Engineer: This site sets acidic side chains beside exposed hydrophobic ones on a helical surface, so a binder faces the problem of covering greasy patches without stranding charges away from water. The target is an archease domain-containing protein from unclassified Candidatus Dependentiae, and the binder is a nanobody.

The target sequence is: MKSYYLKEHTADVRLVLQADTLQELFLVAIEGMNNFIKKDFQILKEKDFSIKQNIEISSIDSTSLLIDFLNEILTLMQINTAIFSKIDFLFLAETRLEATIYGFKTNFFDQDIKAVTYHEAQIIKDKNGLLNVTIIFDI

The starting nanobody is: QVQLVESGGGLVQPGGSLRLSCAASRSLSDFLFTGWYRQAPGKERESVASHARRNRTYYADSVKGRFTISRDNAKNTVYLQMNSLKPEDTAVYYCTTFDRPDRERSWGQGTQVTVSS

This is the structural model for those sequences.
């Protein structure tokens, strides 16, 4: 199981996430970020991929790894003018990941994210065993 | 506005090396990334190499192992070391930056690299 929803504030957007596993948490985070950036994403994500990129990230803990992952994806979207919608993890642990990301070129983004912040972010397992985190986008 | 001035292009034989430079009018720490694109005649502009936050570097598959991007923050300059050059590397090379606060991409005028016998 995985889910997300967005809360908008005057100066930021909050992505509230819940998932059964770390991998599902990372995947739903990308879906939520993409839905914010590109309003037709749910339709567009079915398109054939025209771009791929290998990535390797190390961080001090799983929360930092998630934020570093989202920031790297965001940077690569800007570099390639693309949306990355599919992630194949070769390796995902608490402090390190290796993945191939796949996406499609786009002419524009509907919304802009300046950064994914570390502010208030902490992955917490709740009483039902689900992973929870709130990610703040600086806009 | 950010001004970008490229230099270091030229004519080189296959297997040769060139080093491109891009001087920026502002601190490189202001940018989400700085990098190099290239455009060959009749082709689309493509990303070659980028230097992003936390010293992250990204390369097109066609140049991995041959090209190296680097920065000199004191001089506000980005470099592209190009080794083992091939005729298919022939293109106009553009320096580019993406400003974090203003969300603005800037481009240099370009420098020609020609790899030919």
């Amino acid at each position: 199981m995985k889910s997300y929803y967005l809360k908008e504030h005057t100066a930021d957007v909050r992505l509230v996430l819940q998932a059964d596993t770390l991998q599902e948490l990372f995947l739903v985070a990308i879906e939520g970020m993409n839905n914010f950036i590109k309003k037709d994403f749910q339709i567009l994500k079915e398109k054939d991929f025209s771009i791929k990129q290998n990535i390797e990230i190390s961080s001090i803990d799983s929360t930092s790894l998630l934020i570093d992952f989202l920031n790297e994806i965001l940077t690569l979207m800007q570099i390639n003018t693309a949306i990355f919608s599919k992630i194949d993890f070769l390796f995902l642990a608490e402090t390190r990941l290796e993945a191939t990301i796949y996406g499609f070129k786009t002419n524009f983004f509907d919304q802009d994210i300046k950064a994914v912040t570390y502010h208030e972010a902490q992955i917490i397992k709740d009483k039902n065993g689900l992973l929870n985190v709130t990610i703040i986008f600086d806009i | 506005q950010v001004q970008l001035v490229e230099s270091g292009g030229g004519l080189v034989q296959p297997g040769g090396s060139l080093r491109l430079s891009c001087a920026a009018s502002r601190s490189l720490s202001d940018f989400l990334f700085t990098g190099w694109y290239r455009q060959a005649p009749g082709k689309e502009r493509e990303s070659v190499a980028s230097h992003a936050r936390r010293n992250r570097t990204y390369y097109a598959d066609s140049v991995k192992g041959r090209f190296t991007i680097s920065r000199d923050n004191a001089k506000n300059t980005v470099y592209l070391q190009m080794n083992s050059l091939k005729p298919e590397d022939t293109a106009v090379y553009y320096c580019t930056t993406f400003d974090r606060p203003d969300r603005e991409r800037s481009w240099g005028q370009g420098t020609q690299v020609t790899v030919s016998s």

Analyst: All structures and outcomes here are computed rather than measured, and real binding may differ. Numbering runs sequentially along each chain, without an antibody scheme.

Engineer: Would p.Ser50Asp bind better or worse than the starting design?

Analyst: Far worse, by prediction. Ser50 in the binder's CDR2 rests against target Ile79, and with aspartate no reliable complex emerges. Burying a charge against that hydrocarbon is probably costly.

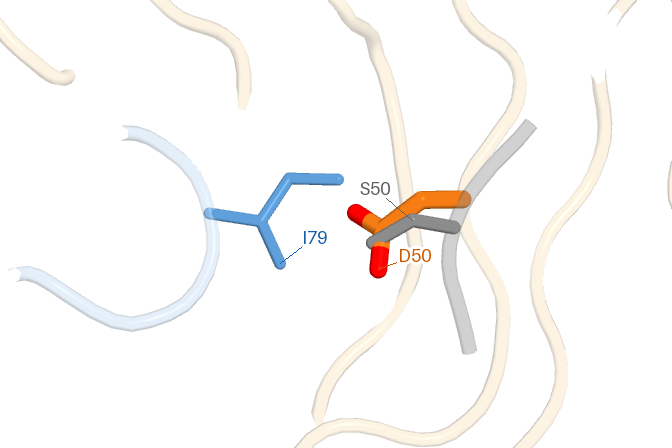
The p.Ser50Asp swap, with the old side chain in gray, the new one in orange and target Ile79 in blue. The close-ups each come from a single predicted structure, whose polar contacts are dashed; some don't hold up in repeat predictions, and the text doesn't count them.

Engineer: How do you rate p.Ala52His with p.Tyr58Thr for affinity: positive, negative or null?

Analyst: Strongly negative, the predictions say. In CDR2, Ala52 only grazes target Thr75, while Tyr58 hydrogen-bonds to target Glu72 and lies against Glu72, Leu76 and Ile79. The variant has no dependable placement, and either crowding by histidine or loss of the ring could be responsible.

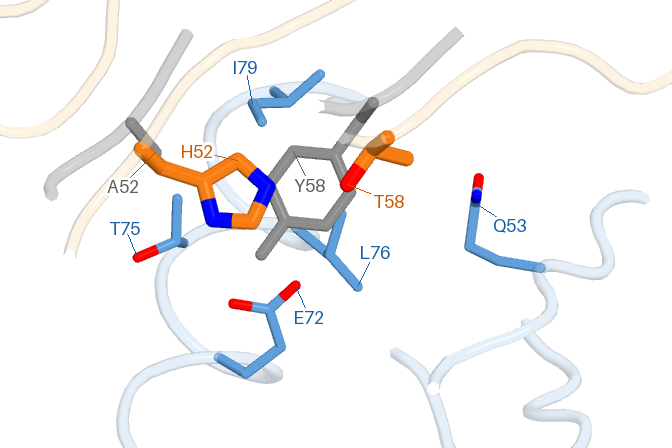
The p.Tyr58Thr and p.Ala52His swaps, with target Glu72, Thr75, Leu76 and Ile79.

Engineer: What's the likely effect of p.Ala52Arg with p.Tyr58Leu?

Analyst: A large predicted loss in binding. Leucine stays hydrophobic but cannot hydrogen-bond to target Glu72, and arginine may be too bulky beside target Thr75. The docking becomes uncertain, and this pair alone cannot apportion the blame.

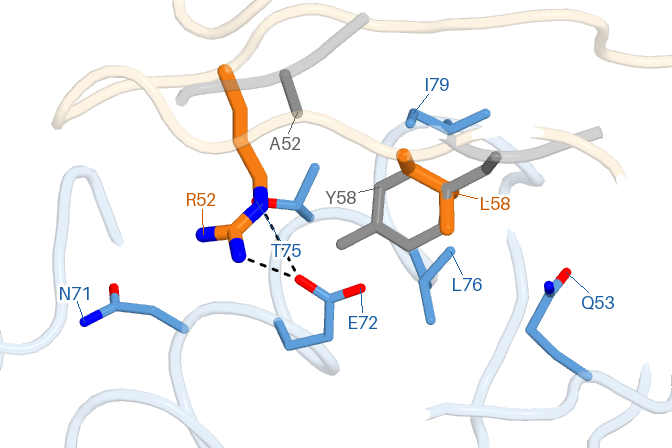
The p.Tyr58Leu and p.Ala52Arg swaps, with target Glu72, Thr75, Leu76 and Ile79.

Engineer: Following p.Tyr58Val alone, how does the binder compare with the best design so far?

Analyst: It is expected to bind much worse. Valine has no hydroxyl for target Glu72 and probably lacks the reach to cover Leu76 and Ile79 as the ring does. No convincing bound arrangement appears.

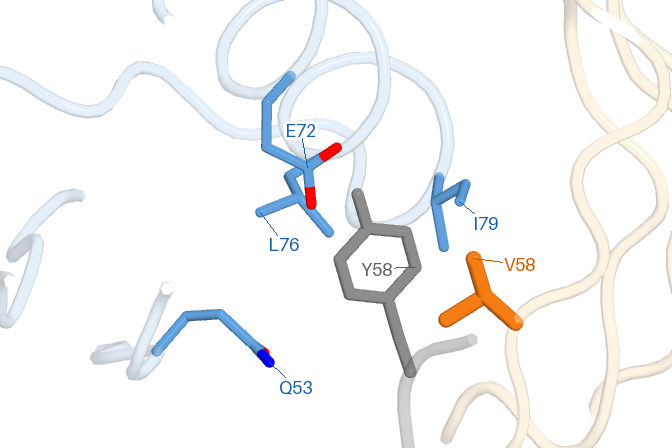
The p.Tyr58Val swap, with target Glu72, Leu76 and Ile79.

Engineer: Should p.Tyr58Thr by itself be considered a gain-of-binding variant?

Analyst: No, predicted binding falls sharply, and the placement is unresolved even with binder Ala52 intact. Threonine has a hydroxyl, but presumably holds it too near the backbone to reach target Glu72.

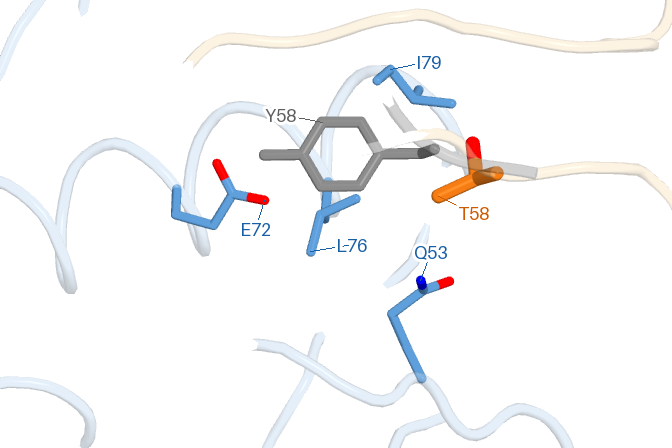
The p.Tyr58Thr swap, with target Glu72, Leu76 and Ile79.

Engineer: Would p.Tyr58Trp bind better or worse than the best design so far?

Analyst: Much worse in the model, with no trustworthy docking. Aromatic character alone seems insufficient. Tryptophan is larger and places its hydrogen-bond donor differently, so it may be unable to serve target Glu72 while fitting against Leu76 and Ile79.

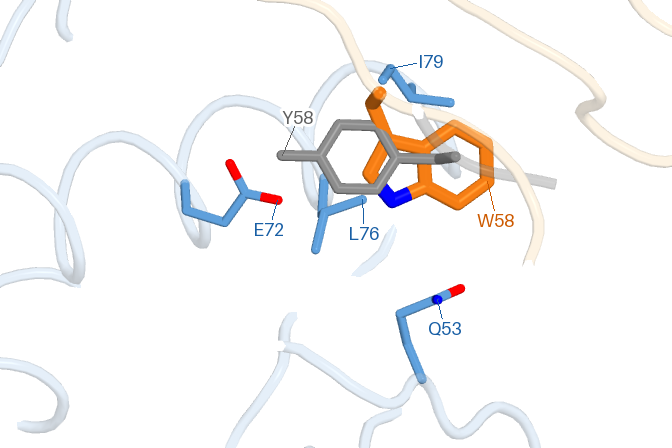
The p.Tyr58Trp swap, with target Glu72, Leu76 and Ile79.

Engineer: Is p.Arg54Asn with p.Phe98Leu positive, negative or null for affinity?

Analyst: Very negative, as computed. Arg54 in CDR2 forms a salt bridge with target Asp68, and Phe98 in CDR3 leans on target Gln78. Asparagine removes the charge and leucine the flat ring. Either might explain why the binder finds no clear position.

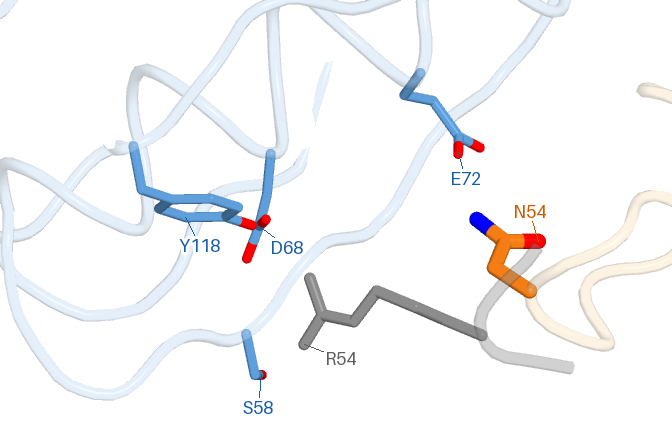
The p.Arg54Asn swap, with target Ser58, Asp68, Glu72 and Tyr118.

Engineer: What should I expect from p.Ser50Trp with p.Arg53His?

Analyst: A steep loss in modelled binding, without a credible complex. Binder Arg53 has no steady contact, whereas Ser50 already touches target Ile79. I suspect tryptophan overfills that space, though an effect of histidine on CDR2 remains possible.

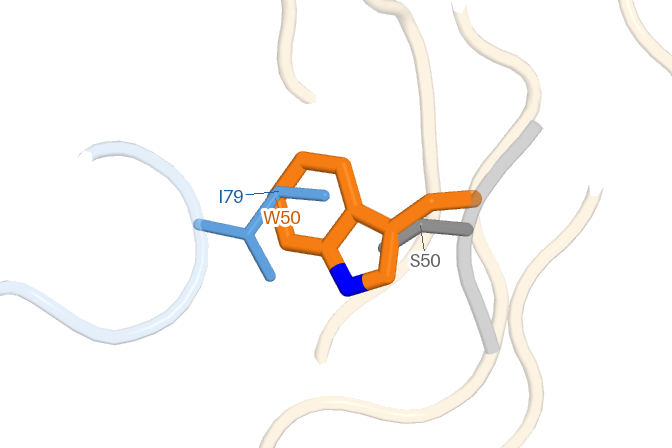
The p.Ser50Trp swap, with target Ile79.

Engineer: After p.Arg56Gly and p.Tyr58Pro, how does the binder compare?

Analyst: It is predicted to bind far worse. Binder Arg56 hydrogen-bonds to the backbone of target Glu56, in a strand, and pairs with the charge of target Glu72. The swaps remove both the arginine and the tyrosine that hold Glu72, and may also distort CDR2. No reliable fit remains.

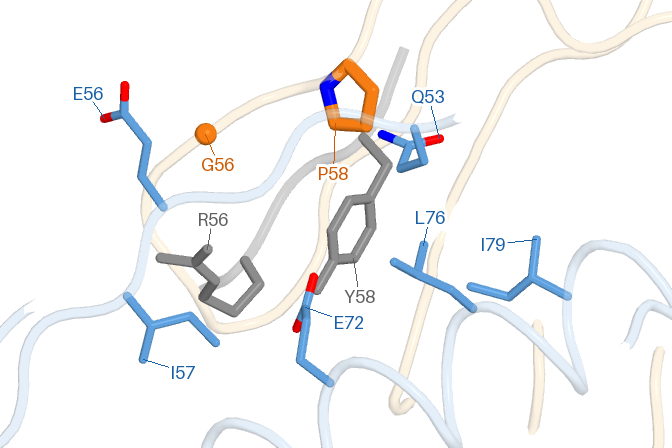
The p.Tyr58Pro and p.Arg56Gly swaps, with target Glu56, Glu72, Leu76 and Ile79.

Engineer: Does p.Phe33Pro with p.Tyr58Ser count as a gain of binding?

Analyst: No, it is a large predicted loss. Phe33 in CDR1 covers target Gln78 and Ile79, so this pair strips aromatic rings from around Ile79. That could explain the uncertain docking, but the share due to Phe33 is unknown.

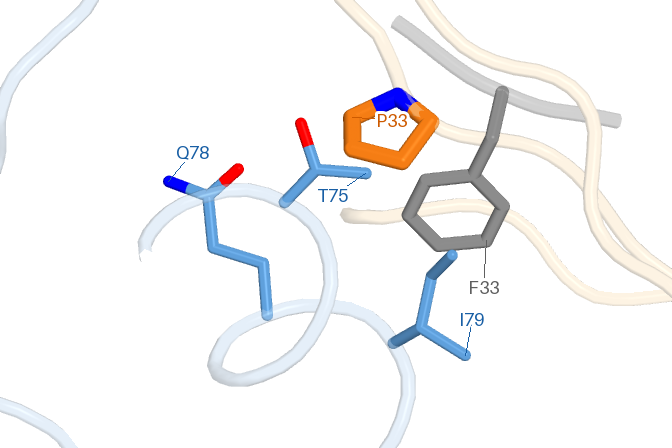
The p.Phe33Pro swap, with target Thr75, Gln78 and Ile79.

Engineer: Would p.Arg54Ile with p.Arg105Glu bind better or worse?

Analyst: Far worse, as modelled, with no settled placement. Isoleucine cannot keep the salt bridge to target Asp68. Arg105 in CDR3 donates a hydrogen bond to the backbone of target Gln78, which glutamate cannot do. Both swaps also make the binder less positive, plausibly a poor match for this acidic site.

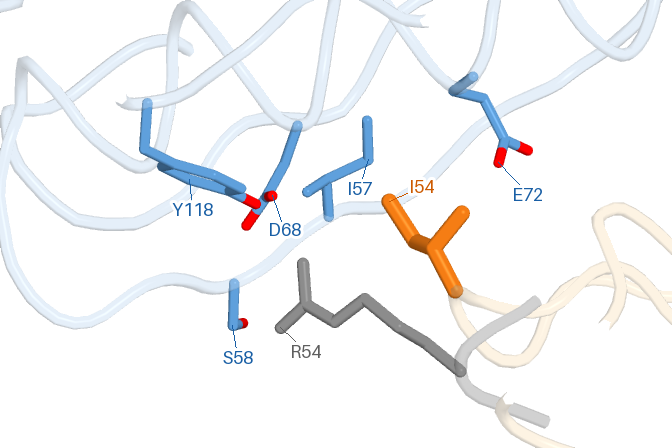
The p.Arg54Ile swap, with target Ser58, Asp68, Glu72 and Tyr118.

Engineer: How would you rate p.Tyr58Arg for affinity?

Analyst: Negative by prediction, though less severely than the earlier swaps there. Arginine might offer target Glu72 a charge partner while replacing the ring's packing poorly, but the complex is too uncertain to confirm that. The starting nanobody remains the best design so far.

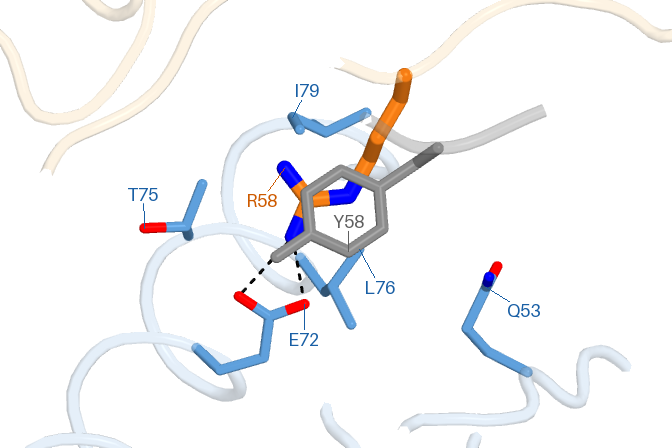
The p.Tyr58Arg swap, with target Glu72, Thr75, Leu76 and Ile79.

Engineer: What's the likely effect of p.Arg105Lys?

Analyst: A gain in predicted binding, making this the best design so far. Lysine keeps the positive charge and the hydrogen bond to the backbone of target Gln78. Elsewhere, binder Pro101 settles against target Asp112, binder Arg103 loses its packing and salt bridge with that aspartate, and binder Leu32 leaves target Thr75. The shorter side chain may let CDR3 sit more comfortably, but the contacts alone do not explain the gain.

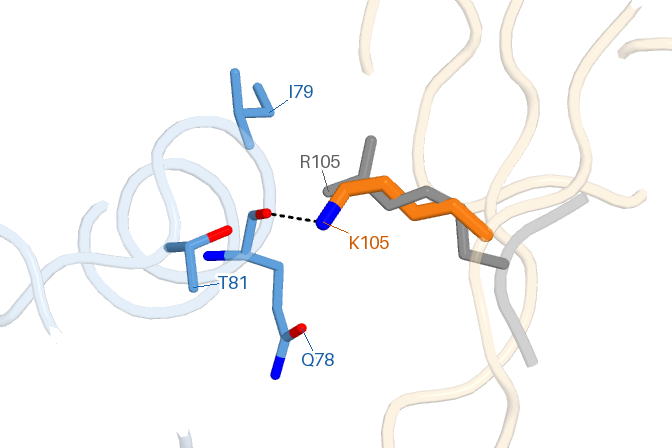
The p.Arg105Lys swap, with target Gln78, Ile79 and Thr81.

Engineer: With Lys105 carried forward, how does the binder compare after p.Ser50Gly and p.Pro101Gly?

Analyst: It is expected to bind worse. Gly50 loses serine's contact with target Ile79. In CDR3, Pro101 lies against target Asp112, Ile113 and Lys114, whereas Gly101 only brushes Gln78 and Asp112.

The binder also shifts. Its Ser47 and Tyr58 now hydrogen-bond to target Asn80, and its Phe98 meets Ile79. However, it loses the hydrogen bonds from Tyr58 to target Glu72 and from Arg56 to the target Glu56 backbone, along with Phe33's contact with target Gln78. The new contacts apparently fail to compensate, and neither glycine can be singled out.

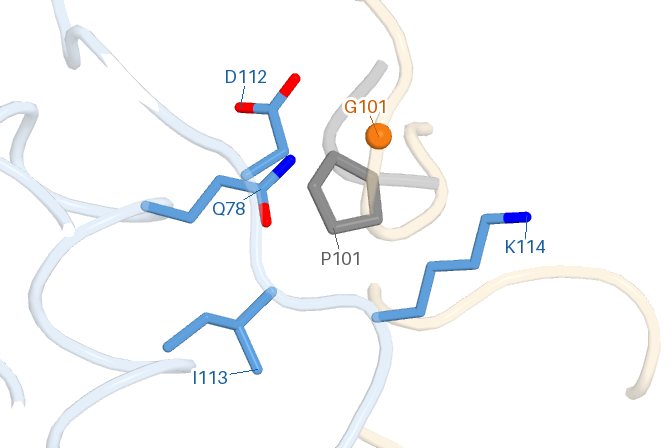
The p.Pro101Gly swap, with target Gln78, Asp112, Ile113 and Lys114.

Engineer: Should p.Arg54Lys with p.Tyr58Asp be considered a gain-of-binding variant?

Analyst: No, computed binding drops heavily, and no clear complex forms. Lysine could in principle still pair with target Asp68. Aspartate removes the ring and brings a negative charge near target Glu72, making it the likelier, though unproven, cause.

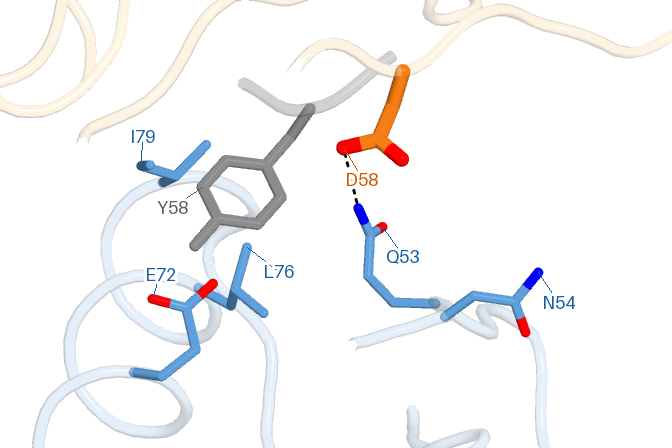
The p.Tyr58Asp swap, with target Glu72, Leu76 and Ile79.

Engineer: Would p.Tyr58Leu with p.Lys105Arg bind better or worse than the best design so far?

Analyst: Much worse, according to the prediction. Restoring Arg105 makes this the starting nanobody with only Leu58 changed, yet it no longer docks convincingly. That suggests a hydrophobic side chain alone cannot replace tyrosine against target Glu72, Leu76 and Ile79.

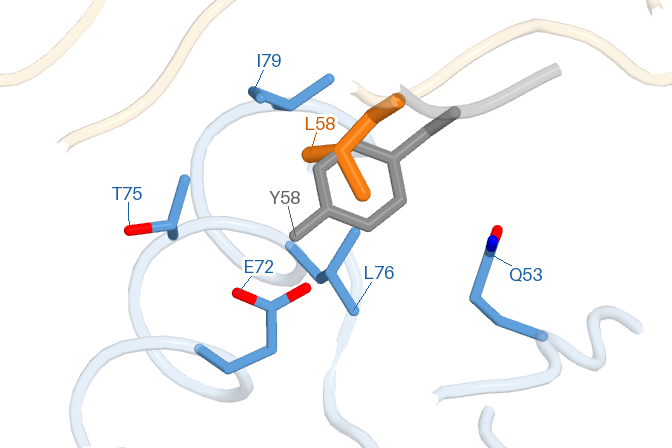
The p.Tyr58Leu swap, with target Glu72, Thr75, Leu76 and Ile79.

Engineer: Is p.Asn55Gly with p.Pro101Glu positive, negative or null for affinity?

Analyst: Positive in the model, and both swaps are kept. Binder position 55 in CDR2 has no steady target contact before or after. Glu101 gives up proline's packing and only skims target Lys114. Meanwhile, binder Arg103 regains its packing and salt bridge with target Asp112 and adds a hydrogen bond to the backbone of target Ile113. Glutamate in place of proline may let CDR3 present Arg103 better, or glycine may ease a turn in CDR2. Their contributions cannot be separated.

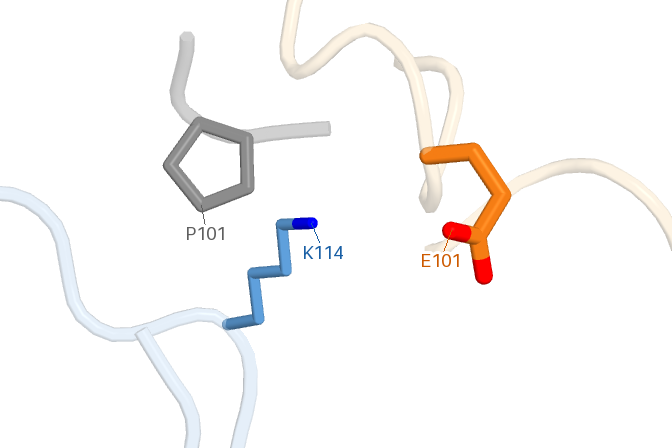
The p.Pro101Glu swap near target Lys114, with the old binder laid onto the new pose.

Engineer: Which design comes out best overall?

Analyst: The one carrying p.Asn55Gly, p.Pro101Glu and p.Arg105Lys. It is predicted to bind far better than the start, with moderate confidence in its interface.

Its sequence is: QVQLVESGGGLVQPGGSLRLSCAASRSLSDFLFTGWYRQAPGKERESVASHARRGRTYYADSVKGRFTISRDNAKNTVYLQMNSLKPEDTAVYYCTTFDREDREKSWGQGTQVTVSS

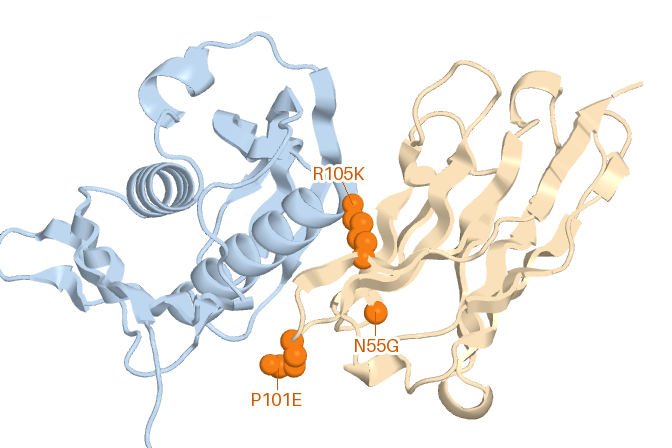
The whole final complex, with the target in pale blue, the binder in pale orange and the side chains that differ from the start as orange spheres.

Engineer: So what does this target want from a binder?

Analyst: The predictions most clearly favor tyrosine at binder position 58, with its ring over target Leu76 and Ile79 and its hydroxyl at Glu72. Every variant replacing it fares worse. Nearby, they favor a small, uncharged serine at 50. Binder Phe33 and Phe98 supply aromatic packing around target Gln78, and framework Tyr37 hydrogen-bonds to the backbone of target Ile79, though none of these three is tested alone.

Around that core, the predictions favor positive side chains: binder Arg54 for target Asp68, Arg56 for Glu72, Arg103 for Asp112, and Lys105 for the Gln78 backbone. Only the lysine's benefit is isolated, and Gly55 and Glu101 are supported only as a pair. The changes to avoid are replacing Tyr58, putting an acid or probably a bulky group at 50, and, more tentatively, removing the positive charges that face the target's acids.